The target is an MmcQ/YjbR family DNA-binding protein from a Chloroflexota bacterium.

Target sequence: MTDRSNGHGPSDLAAAVELAVAGLDDVERREAESAVEFARAGRVFAVVEGQSASYRLTPAVARAALGTPDTTPSQRGSDWVTFRPLTLDRFALDRAIAWLESAWRKAAT

The binder is a nanobody, numbered sequentially along its chain rather than by an antibody scheme.

Starting sequence: QVQLQESGGGLVQAGGSLRLSCAASGNKRGFKILGWYRQAPGKEREFVAAINLDGVTLYADSVKGRFTISRDNAKNTVYLQMNSLKPEDTAVYYCASIRSGYWGQGTQVTVSS

In silico complex, binder last:
């Protein structure tokens, strides 16, 4: 019913992640029925699914991220954080992009 | 340091169009993702649209289909074409360097009924 509203739908967060990915080298994008995965050298570092994005982060960055709104631990693993913003305001956009870049950087090591 | 200068605001009748421009200067790392926010009186500043260096765009739901963001990388300028304007679009529109935290001074858009 409301998936086509212009508010806070899956396409808005997915587009924010795509904005960030476009500026990064060596990203492999895999689209599945319900999710888009982003990998570097075969290591998946971010997944967009529904109205959420999950990022594989260092322990320090993950701890900091979990101290911010709309984040939860992920069942993908202890180094993963799931972000499901209620409003894609400037701060949510900044976090979505910053964590995508951080996850990509971690995937190099 | 990034400096952002908006132009193109004004008074327009509902259903009309305006085109905003934002010229960016300074540290080019701050031009990677540029966008527009707006603030109506008594409300919080809200996201409108963003565009990266490769032309990938993001729109707030309230403006999808009516507003188009574009950029000219040779001029370091971002544009917001606003069509089918509604009184609810009345606000000060701010150009922003996303991630870098720089803002323009804003340009007023007033849509009369």
């Amino acid at each position: 019913m409301t998936d086509r509203s212009n508010g806070h739908g899956p396409s808005d967060l997915a587009a924010a992640v795509e904005l960030a990915v476009a500026g990064l080298d060596d990203v492999e994008r895999r689209e599945a029925e319900s999710a888009v995965e982003f990998a570097r050298a075969g290591r998946v570092f971010a997944v967009v699914e529904g109205q959420s994005a999950s990022y594989r982060l260092t322990p320090a960055v993950a701890r900091a991220a979990l101290g911010t709104p709309d984040t939860t631990p992920s069942q993908r693993g202890s180094d993963w954080v799931t972000f499901r913003p209620l409003t894609l305001d400037r701060f949510a956009l900044d976090r979505a992009i910053a964590w995508l870049e951080s996850a990509w950087r971690k995937a190099a090591t | 340091q990034v400096q952002l200068q908006e132009s193109g605001g004004g008074l327009v009748q509902a259903g009309g169009s305006l085109r905003l421009s934002c010229a960016a200067s300074g540290n080019k790392r701050g031009f990677k993702i540029l966008g527009w926010y707006r603030q109506a009186p008594g409300k919080e500043r809200e996201f409108v649209a963003a565009i990266n260096l490769d032309g990938v765009t993001l729109y707030a739901d309230s403006v999808k289909g009516r507003f188009t963001i574009s950029r000219d990388n040779a001029k370091n300028t971002v544009y917001l074409q606003m069509n089918s304007l509604k009184p609810e679009d009345t606000a000060v529109y701010y150009c922003a360097s996303i991630r870098s935290g720089y803002w323009g001074q804003g340009t007023q858009v007033t849509v009369s009924s």

Every structure here, and every gain, loss or tie, is computed rather than measured.

The starting nanobody lies across helical parts of the target. In CDR2, its N52, D54, V56 and L58 cover a patch including target A16, L19 and A22. Its I33 and R99 rest on target I97, with R99 also forming a salt bridge to E101. Framework Y37 and F47 meet target R90 and L93.

## Trial 1

What do R29→F and K32→R in CDR1, with I98→L in CDR3, do to the starting design?

Result: The combination is predicted to boost binding greatly and becomes the current lead. Binder K32 only grazed target G23, whereas arginine, with its branched, hydrogen-donating tip, bonds to the A20 and A22 backbone and pairs with E101. Binder F29 gains contact with target L24, while position 98 stays marginal. The credit cannot be divided.

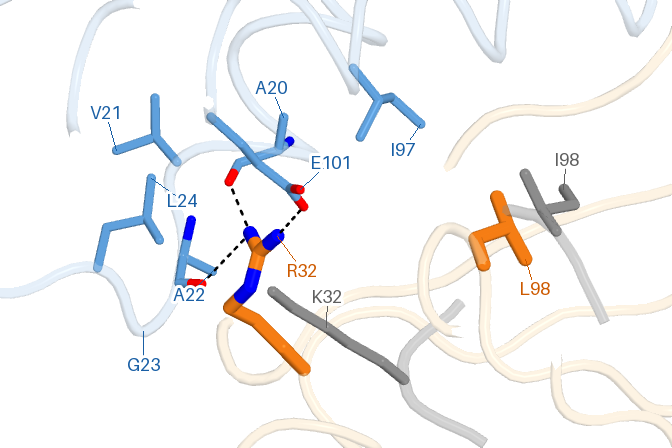
K32→R and I98→L near target A20, A22 and E101, with old side chains gray, new ones orange and target residues blue. The close-ups each come from a single predicted structure, whose polar contacts are dashed; the description keeps to bonds found in a majority of the models.

## Trial 2

How does L53→I in CDR2 fare?

Result: It ranks better and joins the current lead. Leucine had no steady contact, and isoleucine merely brushes target G23, too little to explain the gain.

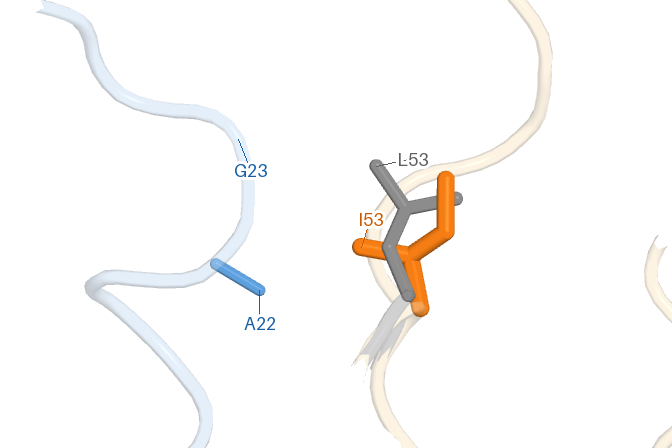
L53→I beside target A22 and G23.

## Trial 3

What follows from R32→Q, D54→P and L58→E?

Result: Predicted affinity is much lower, and the nanobody docks differently. Neutral Q32 keeps none of arginine's contacts, and P54 grazes target R90 instead of A22. Binder 58 leaves a largely nonpolar patch for target P69 and F91, with its new negative charge near D89, a likely repulsion.

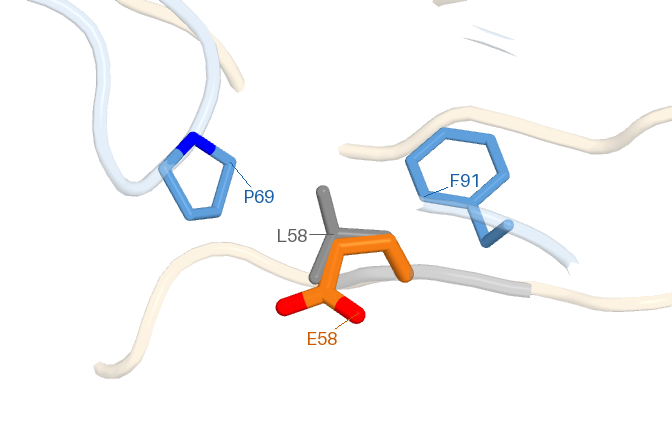
L58→E with target P69 and F91, the old binder overlaid on the new pose.

## Trial 4

How do R32→I, A50→Y and D54→W compare with the current lead?

Result: They are predicted to be very harmful, leaving no reliable pose. Isoleucine cannot reproduce binder R32's polar bonds. Large rings may also crowd target L19 and A22, where the smaller A50 and D54 sat.

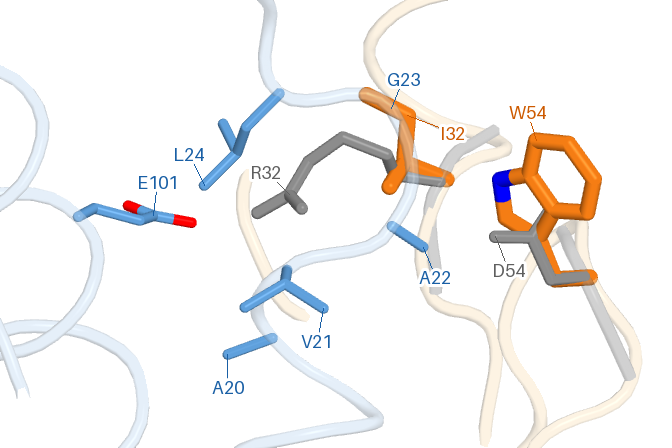
R32→I and D54→W overlaid near target A20, A22 and E101.

## Trial 5

What happens with F29→H, D54→N and R99→F?

Result: The variant ranks far worse and has no dependable placement. Binder F29 and D54 had little or no contact in the current lead, while R99 formed salt bridges with target D94 and E101. Losing these may matter, but no swap is tested alone.

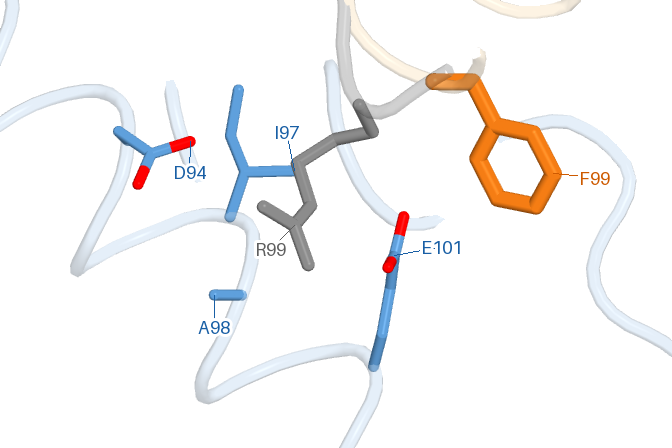
R99→F overlaid near target D94, I97 and E101.

## Trial 6

What is the effect of I53→P, V56→L and L58→I, all in CDR2?

Result: The set is predicted to diminish binding sharply, and the pose becomes uncertain. Binder I53 grazed target G23, V56 lay against E18, and L58 covered D12, A16, L19 and L93. Proline may distort the loop, or isoleucine's earlier branching may fit poorly at 58.

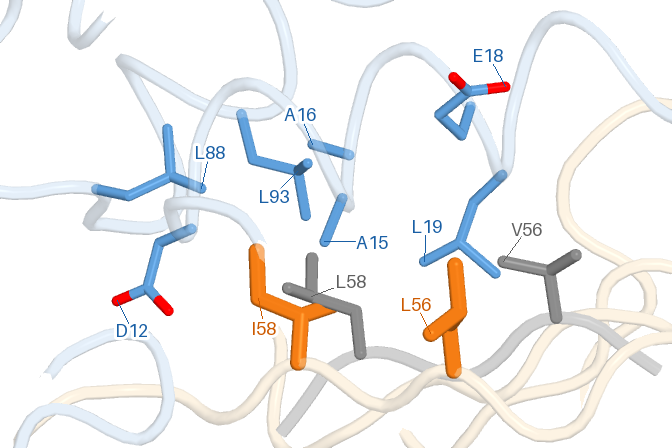
L58→I and V56→L near target A16, E18 and L19.

## Trial 7

Where do F31→L, N52→A and V56→I leave the design?

Result: It ranks far worse. Alanine cannot make binder N52's hydrogen bond to the target L19 backbone, and R32 trades its bonds to A20 and A22 for one to G23. Binder 56 moves from target E18 to L19 and A22, while 31 has no steady contact either way. The lost bonds may contribute.

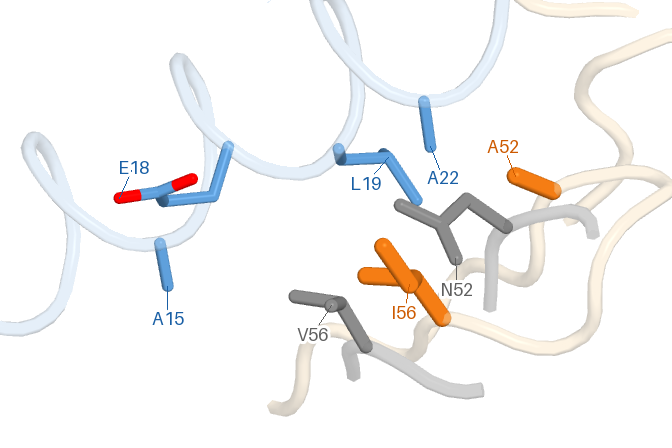
V56→I and N52→A beside target E18, L19 and A22.

## Trial 8

What comes of R32→T, I33→Y and N52→I?

Result: Together they are predicted to be strongly deleterious, with no trustworthy pose. Threonine lacks binder R32's reach and charge, and isoleucine lacks N52's hydrogen-bonding group. Tyrosine may be too large where I33 met target L19.

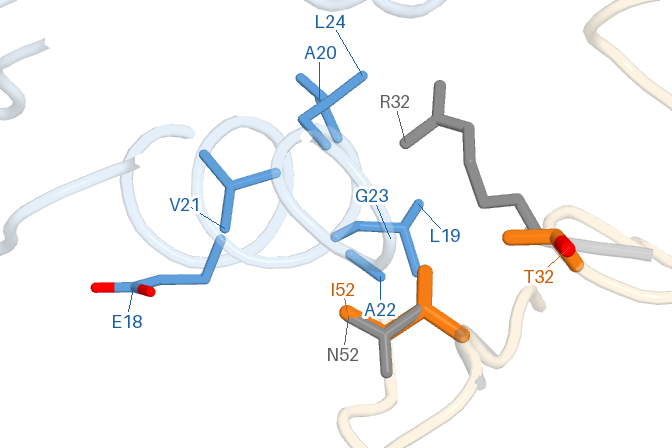
R32→T and N52→I overlaid near target L19, A20 and A22.

## Trial 9

How does the nanobody respond to R32→E, L58→P and R99→L?

Result: Predicted affinity is far lower, and no clear pose emerges. Both binder arginines paired with target E101, which glutamate at 32 could instead repel. Proline at 58 would probably sacrifice leucine's broad packing.

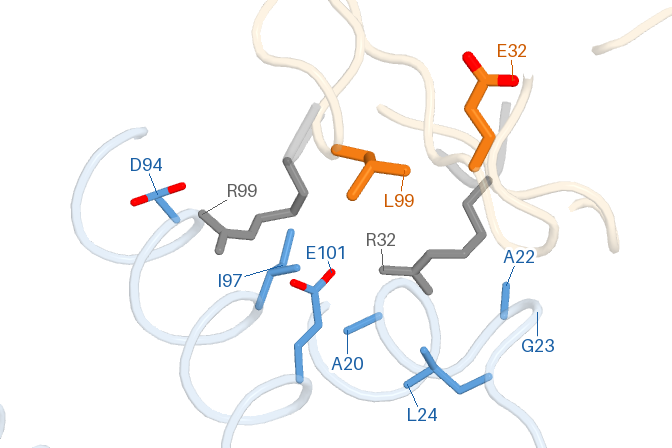
R99→L and R32→E overlaid near target D94, I97 and E101.

## Trial 10

What do I33→L, N52→A and R99→F do together?

Result: They are predicted to be beneficial and enter the current lead, with a shifted pose. Binder L33 extends from target L19 to A20 and I97. F99 gives up arginine's salt bridges but spreads over A20, G23, L24, I97 and E101, and binder F29 settles against L24, E101 and W104.

Binder A52 keeps only its contact with target A22, and R32 loses its bonds to A20 and A22. Wider nonpolar packing seems to outweigh the polar losses. N52→A and R99→F each appeared in a losing set earlier, so a group's result is no verdict on each member.

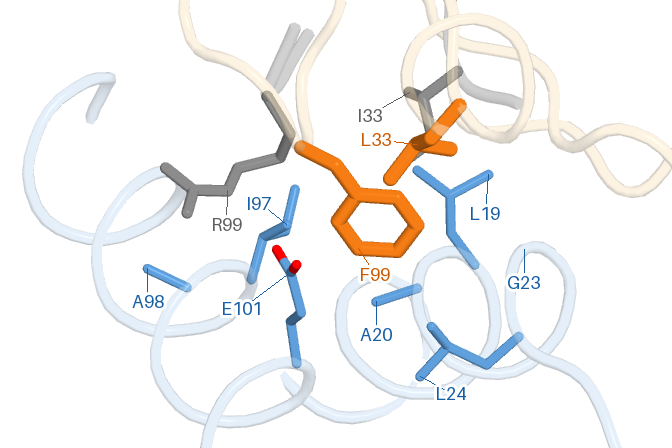
R99→F and I33→L among target L19, A20, L24 and I97.

## Trial 11

What changes with L33→I, A50→I and L98→I?

Result: This variant ranks much worse and lacks a reliable pose. Binder L33 spanned target L19, A20 and I97, while A50 and L98 only skimmed the surface. Isoleucine may reach less well at 33 or take too much room at 50.

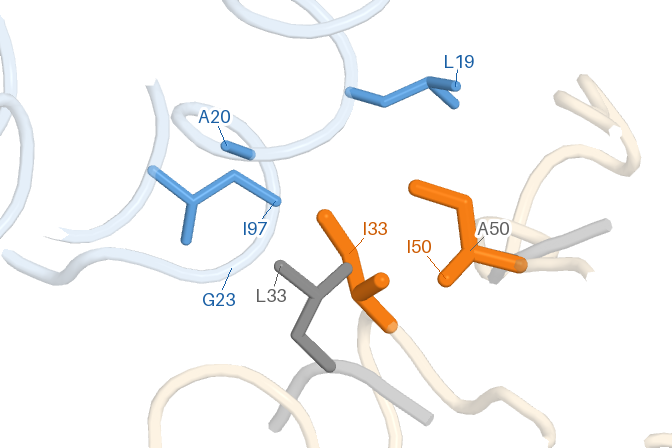
L33→I and A50→I near target L19, A20 and I97.

## Trial 12

What does V56→L do alone?

Result: It is predicted to be neutral, and the current lead keeps valine. Leucine retains contact with target A22 but loses L19, suggesting some latitude here.

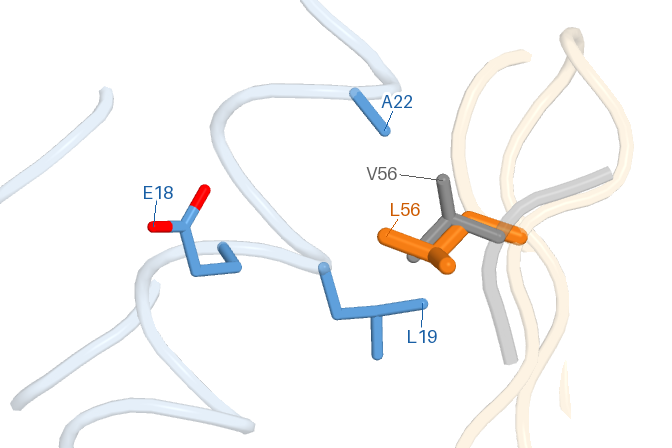
V56→L beside target E18, L19 and A22.

## Trial 13

How does I53→D in CDR2 compare?

Result: This single swap is predicted to diminish binding severely, leaving the placement uncertain. Binder I53 only brushed target A22 and G23, so lost contact explains little. A charge may be poorly accommodated there, or the loop may change shape.

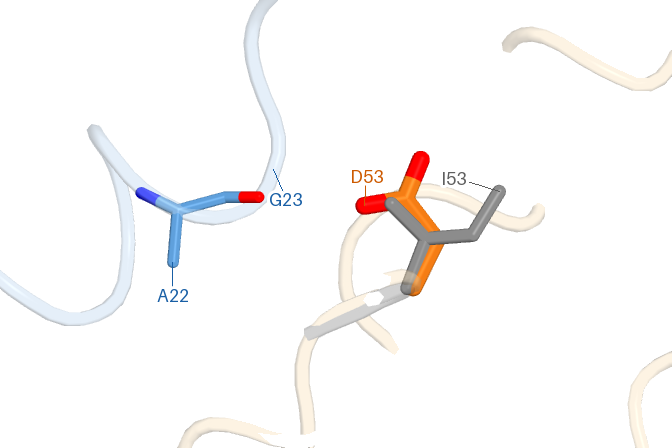
I53→D overlaid beside target A22 and G23.

## Trial 14

What follows from A52→M, I53→L and F99→L?

Result: Predicted affinity is much lower, with no dependable pose. Methionine may crowd target A22, and leucine probably covers less of the patch between L24 and I97 than binder F99 did. I53→L also undoes the gain of trial 2.

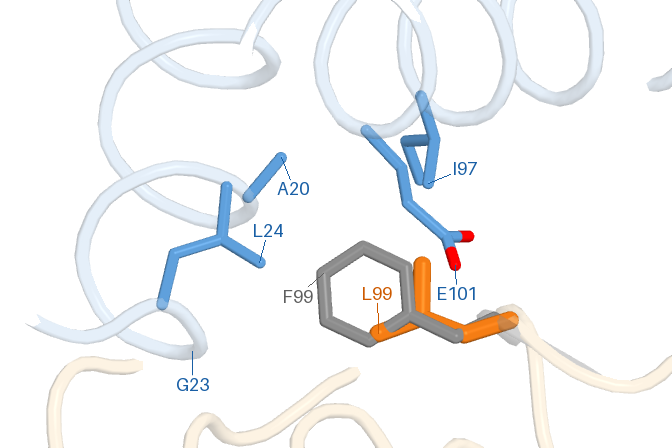
F99→L overlaid near target A20, L24 and I97.

## Trial 15

What is the effect of I51→A, T57→M and Y59→I in CDR2?

Result: They are predicted to be highly deleterious, and no clear pose remains. Binder I51 and T57 only grazed target L19, and Y59 grazed P10. These contacts do not explain the drop, though the residues may support the nanobody's own structure.

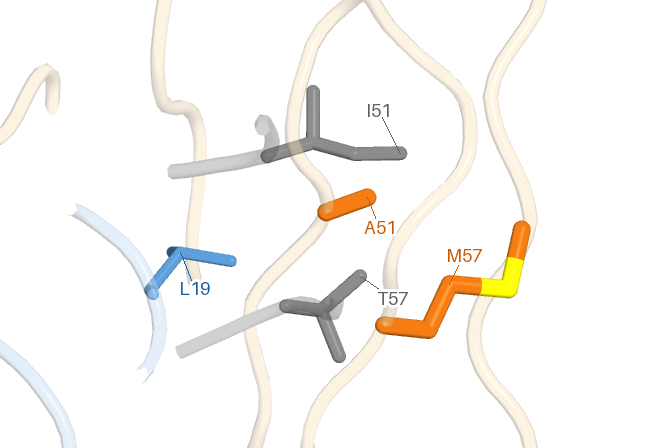
I51→A and T57→M near target L19.

## Trial 16

How do F29→W, Y59→I and L98→S fare?

Result: The design ranks far worse and binds elsewhere in the model. Binder 29 leaves target L24, E101 and W104 to skim P10 and S11. Binder 59 loses its faint contact, and 98 moves from target I97 to A15. Tryptophan may be too bulky for phenylalanine's site.

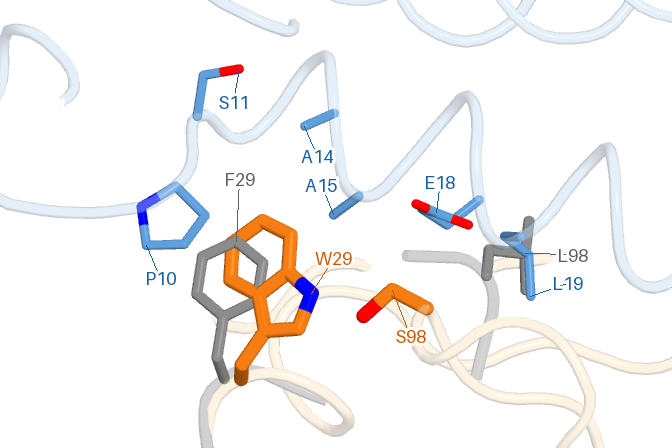
F29→W and L98→S with target P10, S11 and A15, the old binder overlaid on the new pose.

## Trial 17

What happens with L33→F, I53→V and F99→G?

Result: The swaps are predicted to be very harmful, with no trustworthy placement. Glycine removes the binder ring that covered target A20, L24 and I97. Phenylalanine may overfill L33's space by target L19, while valine trims a residue already making little contact.

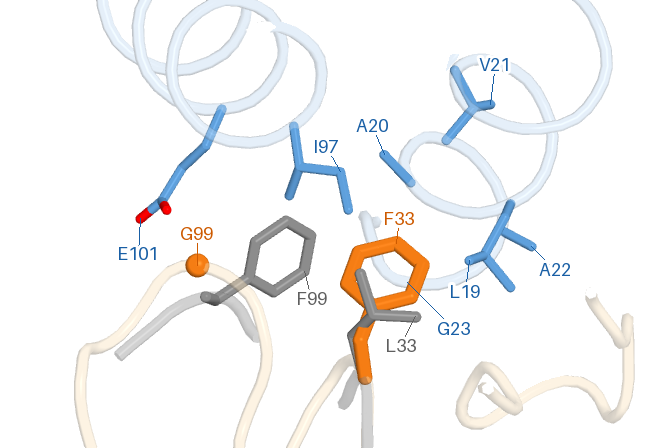
F99→G and L33→F overlaid near target L19, A20 and I97.

## The design and its target

The best design comes from trial 10. It carries R29→F, K32→R, I33→L, N52→A, L53→I, I98→L and R99→F, ranks far better than the start, and has a confidently predicted interface.

Final sequence: QVQLQESGGGLVQAGGSLRLSCAASGNKFGFRLLGWYRQAPGKEREFVAAIAIDGVTLYADSVKGRFTISRDNAKNTVYLQMNSLKPEDTAVYYCASLFSGYWGQGTQVTVSS

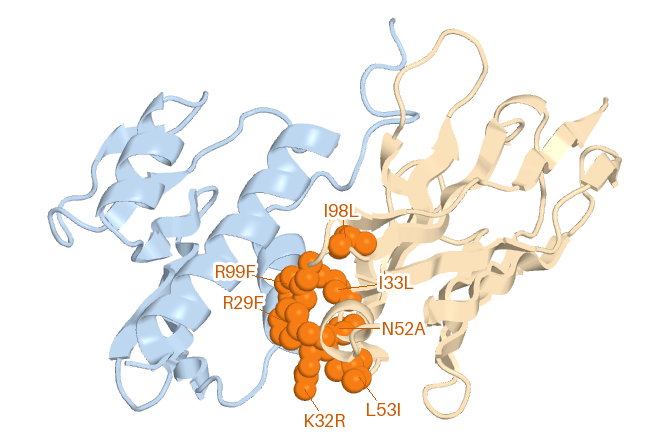
The final complex, with the target pale blue, the binder pale orange and side chains changed from the start as orange spheres.

The predictions favor close nonpolar coverage of target L19, A20, L24 and I97. Phenylalanines at binder 29 and 99 and leucines at 33 and 58 supply much of it, with small A52 against target A22. Isoleucine is preferred at 53, while 56 accepts valine or leucine.

Polar contacts complete the modelled interface. Binder R32 now bonds to the target G23 backbone and pairs with D25. Framework Y37, R45, E46 and D61 hydrogen-bond to target D94, R90, H8 and S11, respectively, and F47 rests on P10 and L93.

The clearest thing to avoid is aspartate at binder 53. With less certainty, since the swaps came in groups, the predictions also disfavor replacing R32 or L58, shrinking F99, enlarging 50 or 52, aromatic rings at 33, and proline in CDR2.